# Shaping a minibinder for a Sphingobacterium GLPGLI protein

The target is a GLPGLI family protein from Sphingobacterium. Its binding site spans helices, strands and loops, mixing aromatic and aliphatic side chains with many charged ones.

Target sequence: MKLKHIFLLFILIFIMKVKSNAQEVAGHAHYAVLRSTDSINNGPEGLWVLNAYPFVPKMAAMMRFKLEFTTTKSMFNRVKTIELEKVSNEDIKITEGLVGYKDTSWHDASYFYSFDRDIRKGMDKKGLILKTHNNFDWKISEETKKIGEFTCYKAKGDKVISYREGGEYKIRKTPVIAWFCPEIPIPFGPVFARDLPGLIFEFQYDGIVYGLTDINLTGKADIAPLPDKEILTKEQWRERLYKLAKELNVPYQ

The binder is a 67-residue miniprotein that meets this site with its strands and loops.

Starting binder sequence: MLLIVLDDELKILKGVKILREVSLPNDNGVRIKLTIIEYKGKKYKVLSILNSENDIFESLMTEIKEN

Every structure and every effect on binding described here comes from computation, not from an experiment. Each candidate alters the parent sequence, meaning the best design so far, and is compared with it. Changes are always in the binder.

## 1. What does V5→S do?

V5, on the binder's first strand, rests against the target's I119.

Result: The candidate is expected to be a weaker binder, so V5 stays. Serine finds no lasting partner, and the binder's D8 loses its salt bridge to target R117. A small polar side chain probably cannot replace valine's hydrophobic contact.

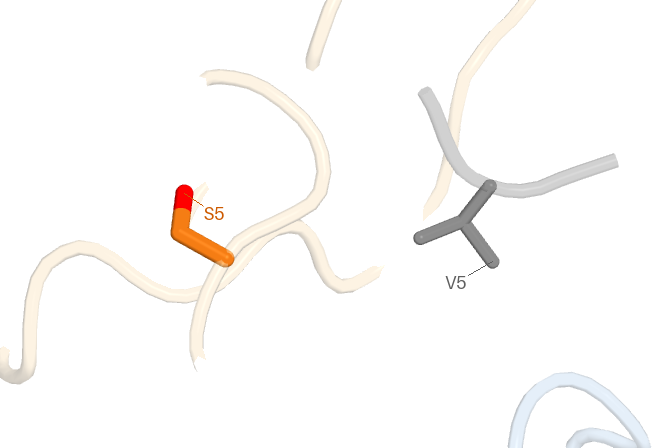
V5→S, with the old side chain gray and the new one orange; target residues, blue in other close-ups, are too distant to appear. The close-ups each come from a single predicted structure, whose polar contacts are dashed; the text follows the consensus of the predictions, so the two can differ.

## 2. What happens when V5→S comes with K45→Y?

Alongside V5 and its contact with target I119, this pair alters K45, which lies against target Y53 and hydrogen-bonds to the backbone of A52.

Result: The predicted loss is large, and neither change is kept. The binder can no longer be placed reliably on the target. Since V5→S alone costs less, tyrosine probably adds to the damage, perhaps because its rigid ring cannot mimic lysine's flexible reach.

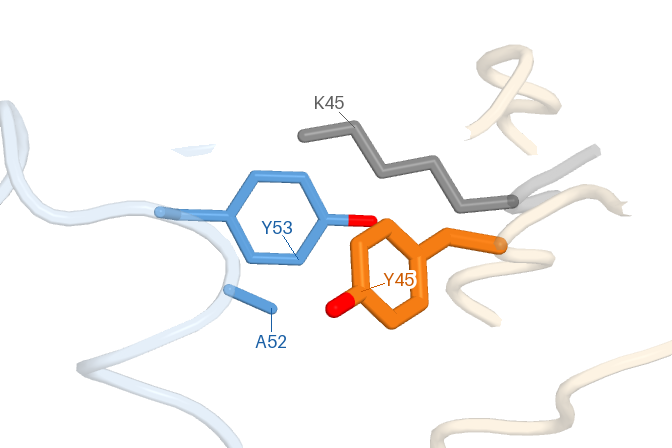
K45→Y beside target A52 and Y53.

## 3. How do L3→Y and E9→L fare together?

The binder's L3 has no consistent target contact, while E9 only grazes target I119.

Result: The pair is predicted to weaken binding and is dropped. Y3 brushes target M123, and L9 meets target L248 and V250, but the binder shifts and loses contacts elsewhere, including that of its L60 with target E90. The shift may cost more than the new packing returns, though neither change can be singled out.

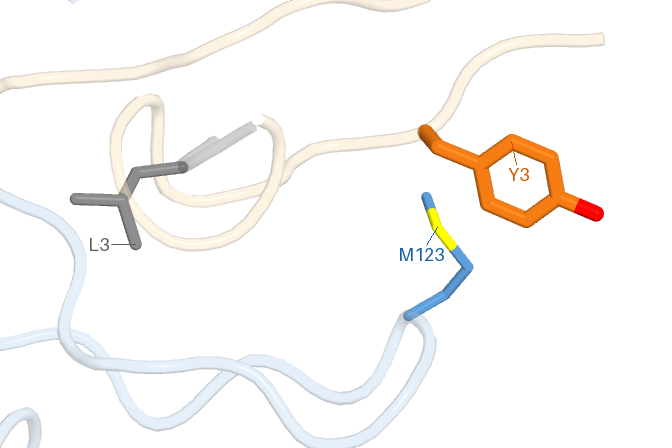
L3→Y near target M123.

## 4. What is the effect of S52→K?

S52 sits in a binder loop, where both its backbone and its hydroxyl hydrogen-bond to target D116.

Result: This is expected to be a much weaker binder, and the parent sequence stands. No dependable bound arrangement emerges. Although lysine could in principle pair with aspartate, it is probably too long for a spot where serine bonds at close range.

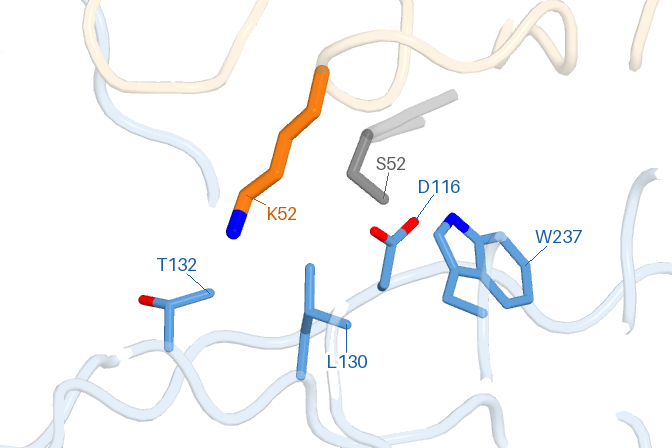
S52→K among target D116, L130, T132 and W237.

## 5. What does I49→F do?

I49, on the binder's fifth strand, makes only glancing contact with target K93.

Result: A predicted gain brings F49 into the parent sequence. The ring settles against K93, although the binder's F57 loses contact with target K102 and D116. Lysine has a long hydrocarbon stem beneath its charge, and phenylalanine probably reaches that surface better than isoleucine does.

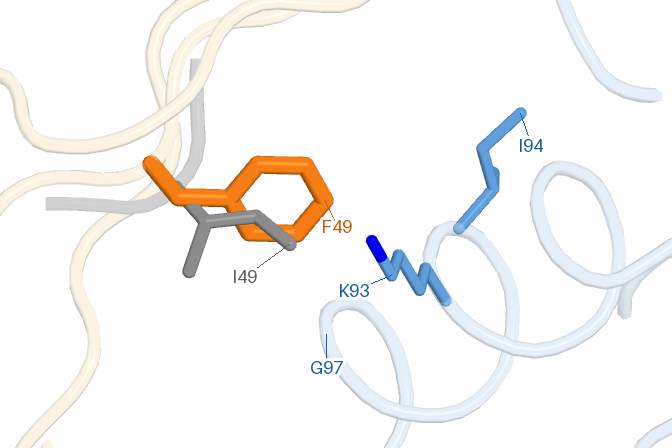
I49→F with target K93, I94 and G97.

## 6. How does the interface respond to D27→A?

The binder's loop residue D27 forms a salt bridge with target R172, hydrogen-bonds to K159 and T174, and touches I161. It also lies near the target's negatively charged D206.

Result: The change is predicted to strengthen binding and is carried forward. A27 nestles against target T174, F192 and Y205, while its backbone bonds to both K159 and D206. A snug fit and relief from charge repulsion appear to outweigh the lost salt bridge.

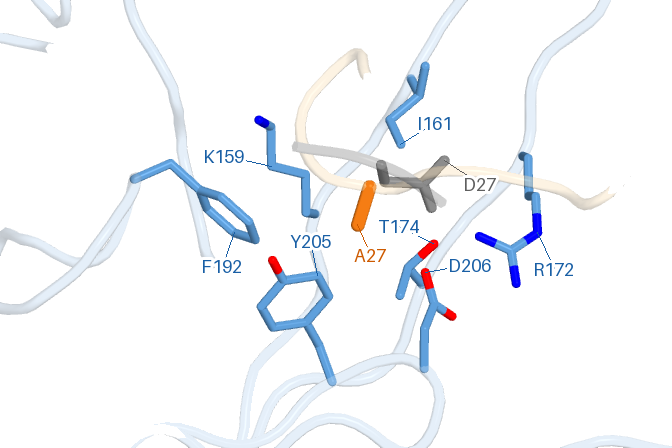
D27→A amid target K159, R172, T174, F192, Y205 and D206.

## 7. Does L34→I matter?

L34, on the binder's fourth strand, sits against a hydrophobic patch formed by target W48, V49 and Y53.

Result: There is a predicted loss, so leucine remains. Isoleucine touches the same residues, and the contacts do not explain the difference. Branching closer to the backbone may simply fit less well.

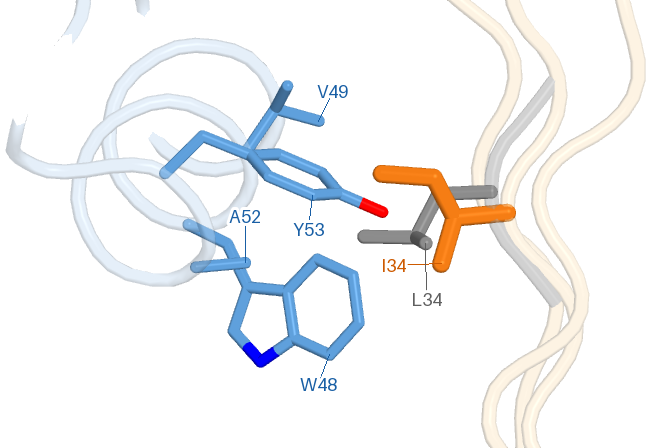
L34→I facing target W48, V49, A52 and Y53.

## 8. What do R20→K and D55→G do together?

The binder's R20 leans on target W48. Its loop residue D55 forms salt bridges with target R120 and R164, while lying near the like-charged D118.

Result: Binding is predicted to weaken sharply, and both changes are discarded. K20 still meets W48, but G55 loses the salt bridges and merely skims target L241. Hydrogen bonds at the binder's N51 and S52 also rearrange. Lost charge pairing and a floppier loop are plausible causes, but K20 may contribute too.

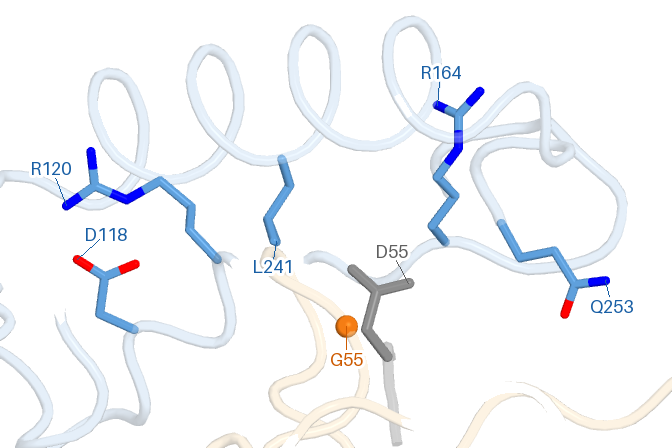
D55→G with target D118, R120, R164 and L241.

## 9. What follows from A27→N?

The binder's A27 touches target T174, F192 and Y205, with backbone hydrogen bonds to K159 and D206.

Result: A large predicted loss leaves alanine in place. Of those contacts, asparagine retains only Y205. It is uncharged but about the size of aspartate, which suggests that alanine's advantage comes from being small and nonpolar as well as neutral.

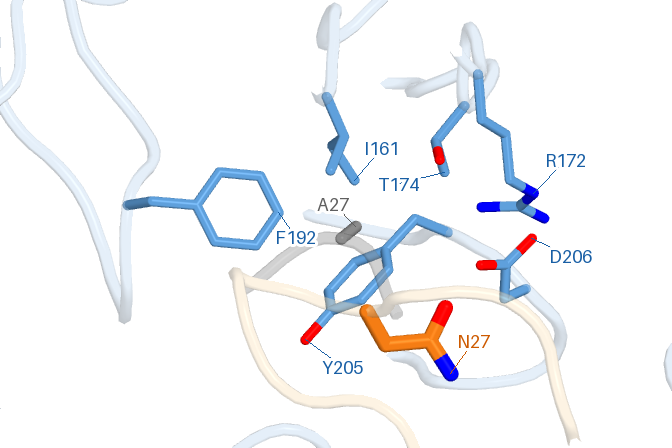
A27→N near target T174, F192, Y205 and D206.

## 10. How does I36→F fare?

I36, on the binder's fourth strand, contacts target W48.

Result: Predicted binding is about the same, and the parent sequence keeps I36. Phenylalanine holds on to W48 and also reaches target A52. There seems to be room for a ring here, but little reward for it.

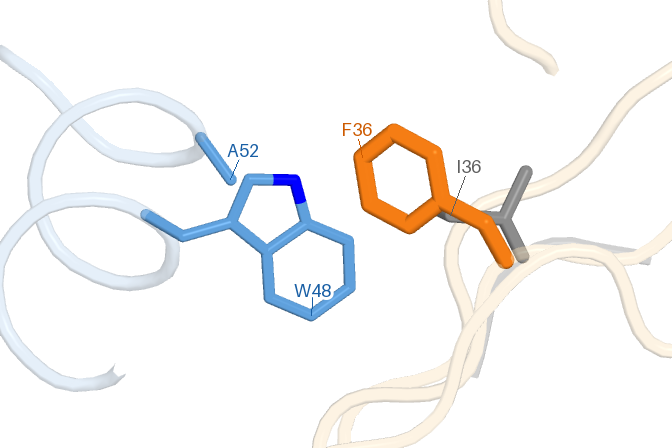
I36→F beside target W48 and A52.

## 11. What does R20→M do?

R20, on the binder's third strand, lies against the ring of target W48.

Result: The candidate is expected to be a weaker binder and is set aside. Methionine still touches W48, but the binder's L34 and I36 no longer do. Arginine's flat, charged tip suits aromatic rings and may hold this tryptophan where other residues can reach it.

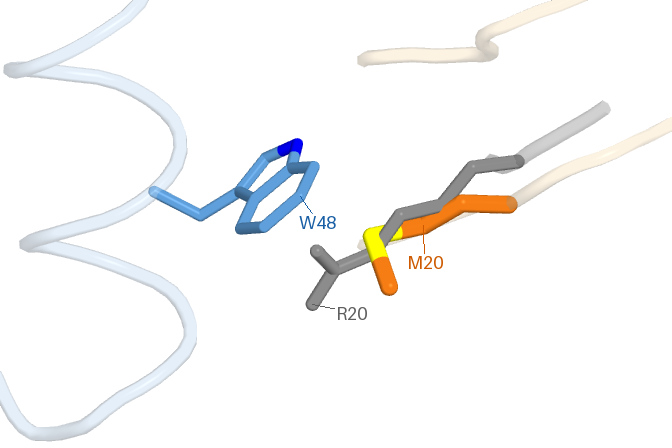
R20→M against target W48.

## 12. What is the effect of L60→F?

L60, on the binder's sixth strand, meets E90 and I94 on a target helix.

Result: Binding is predicted to be essentially unchanged, so the change is not adopted. F60 adds contact with target K93, while the binder's F49 trades K93 for I94. The two rings may just be redistributing the same surface.

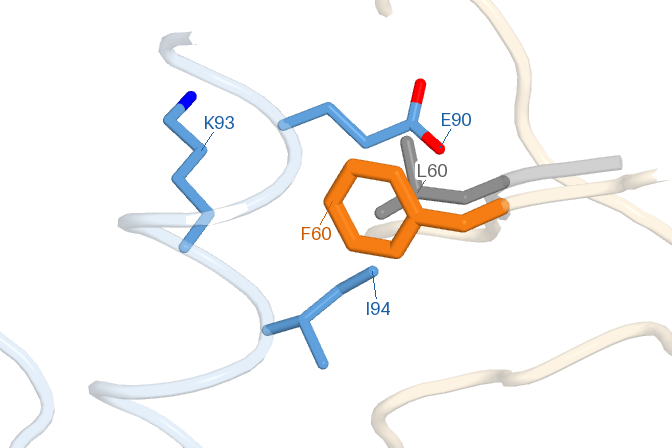
L60→F along target E90, K93 and I94.

## 13. What happens with N26→R?

N26, on the binder's third strand, is only in marginal contact with target I161 and D206.

Result: This is expected to be a stronger binder, and it becomes the parent sequence. R26 lies along D206, forming a salt bridge to it and a hydrogen bond to its backbone. The binder's S23 also gains a hydrogen bond to target E165. Pairing with the acid probably outweighs the nearby positive charge of target R35.

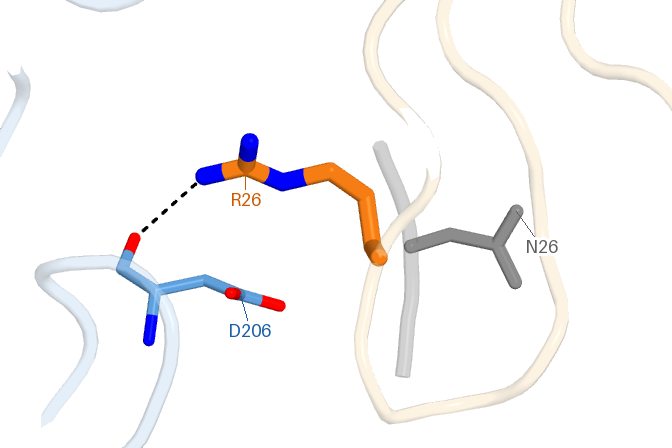
N26→R next to target D206.

## 14. How does the interface respond to L47→K?

L47, on the binder's fifth strand, touches both Y53 and I94 of the target.

Result: The change is predicted to weaken binding greatly, and L47 is retained. The model gives no trustworthy placement for the binder. A likely reason is the cost of stripping water from a charged group to put it between hydrophobic side chains.

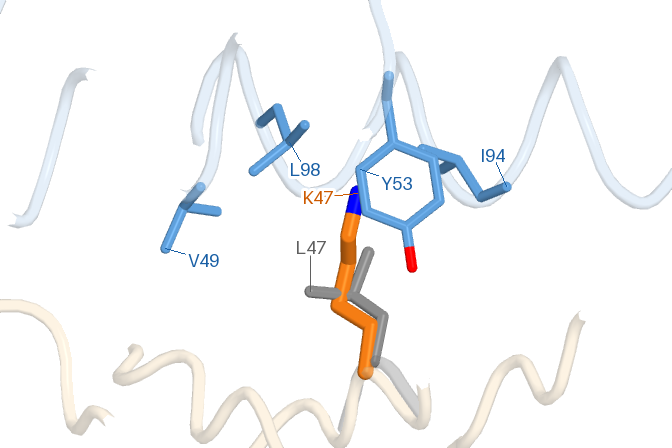
L47→K overlaid on the parent sequence's pose, with target V49, Y53, I94 and L98.

## 15. What do V5→R and L60→F do together?

In the current parent sequence, V5 just brushes target R117, and L60 rests on target E90 and I94.

Result: The pair gives a predicted gain, and both changes are kept. R5 lies against R117 despite their like charges, F60 adds target K93, and the binder's D55 gains a salt bridge to R117. L60→F alone makes little difference in candidate 12, which hints at a role for R5 or the combination. The parent sequence has changed since then, however, so the credit is uncertain.

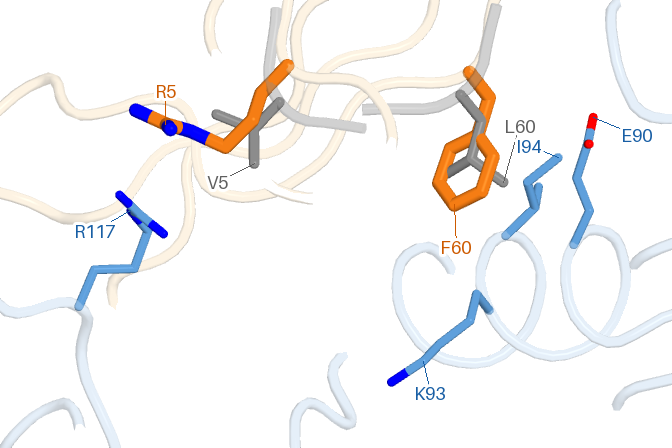
V5→R and L60→F with target E90, K93, I94 and R117.

## 16. Does L10→E matter?

L10, on the binder's second strand, has no regular partner on the target.

Result: Predicted binding stays about level, and L10 remains. Glutamate finds no partner either, which probably explains the tolerance, although some contacts elsewhere drop away, including those of the binder's R5 and D55 with target R117.

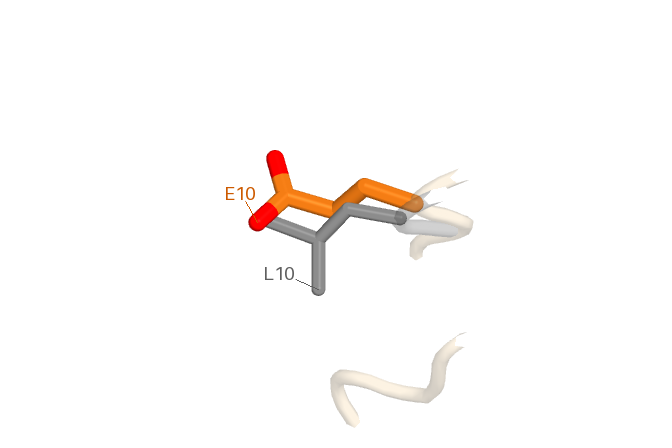
L10→E, with no target residue near enough to show.

## 17. What does L47→Y do?

The binder's L47 still spans target Y53 and I94.

Result: The candidate is expected to be a far weaker binder and is rejected. As with lysine, no convincing complex forms in the model. Tyrosine is uncharged, so charge cannot explain both losses. This spot probably needs a compact, wholly nonpolar side chain.

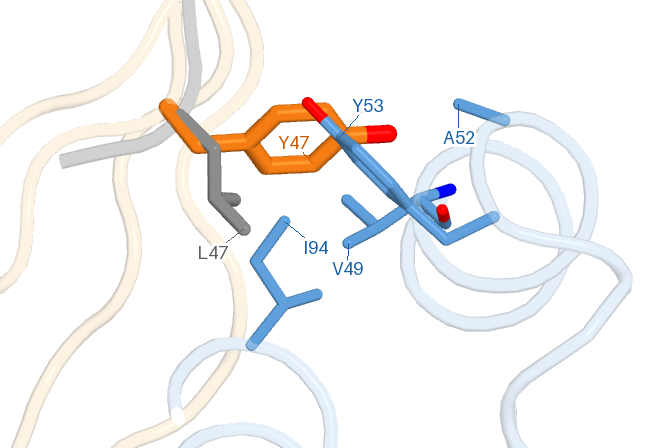
L47→Y overlaid on the parent sequence's pose, with target V49, A52, Y53 and I94.

## 18. How does R31→I fare?

R31, on the binder's fourth strand, contacts target Y163, hydrogen-bonds to the backbone of R164 and forms a salt bridge with E165.

Result: Little difference in binding is predicted, and the parent sequence keeps R31. Isoleucine preserves only the Y163 contact. Arginine's polar bonds may add little overall because water competes for the same groups.

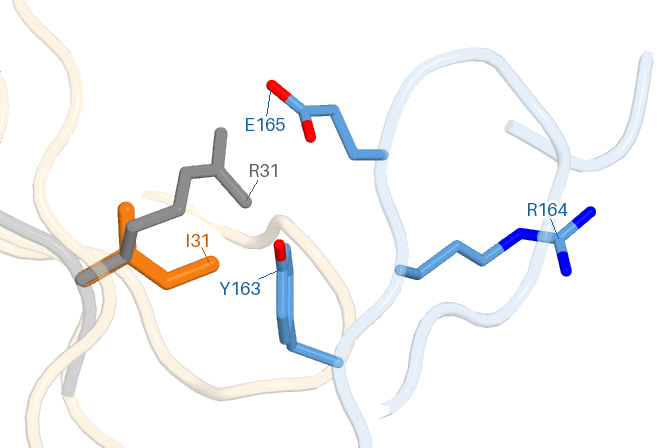
R31→I beside target Y163, R164 and E165.

## The best design and what the target wants

The best design is candidate 15, which carries V5→R, N26→R, D27→A, I49→F and L60→F. It is expected to be a much stronger binder than the starting sequence, and its interface is modelled with confidence.

Final binder sequence: MLLIRLDDELKILKGVKILREVSLPRANGVRIKLTIIEYKGKKYKVLSFLNSENDIFESFMTEIKEN

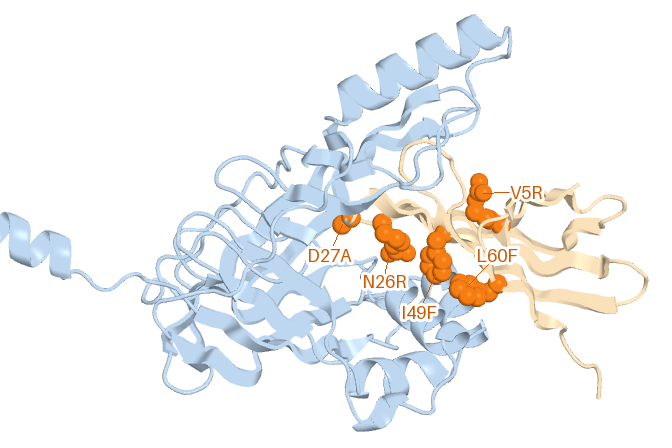
The final complex, with the target pale blue, the binder pale orange and side chains that differ from the start as orange spheres.

The predictions favor a closely fitted hydrophobic center, with binder leucines at 34 and 47 covering target W48, V49, Y53 and I94. Around it, they favor phenylalanine at binder position 49 against the helix bearing target K93 and G97, arginine at 20 against target W48, and probably lysine at 45 beside target Y53.

Near target D206, the preferred binder residues are arginine at 26 to pair with the acid and a small alanine at 27 to fit against target F192 and Y205. In the binder's other main contact loop, serine is favored at 52, and aspartate at 55 is probably worth keeping. Arginine at 5 is supported only in company with phenylalanine at 60. Positions 10, 31, 36 and 60 each tolerate the single replacement tried.

The predictions argue against charged or bulky polar residues at binder position 47, lysine at 52, and asparagine or aspartate at 27. They also disfavor serine at 5, methionine at 20 and even isoleucine at 34. On this target, a side chain's fit appears to matter more than simply adding contacts.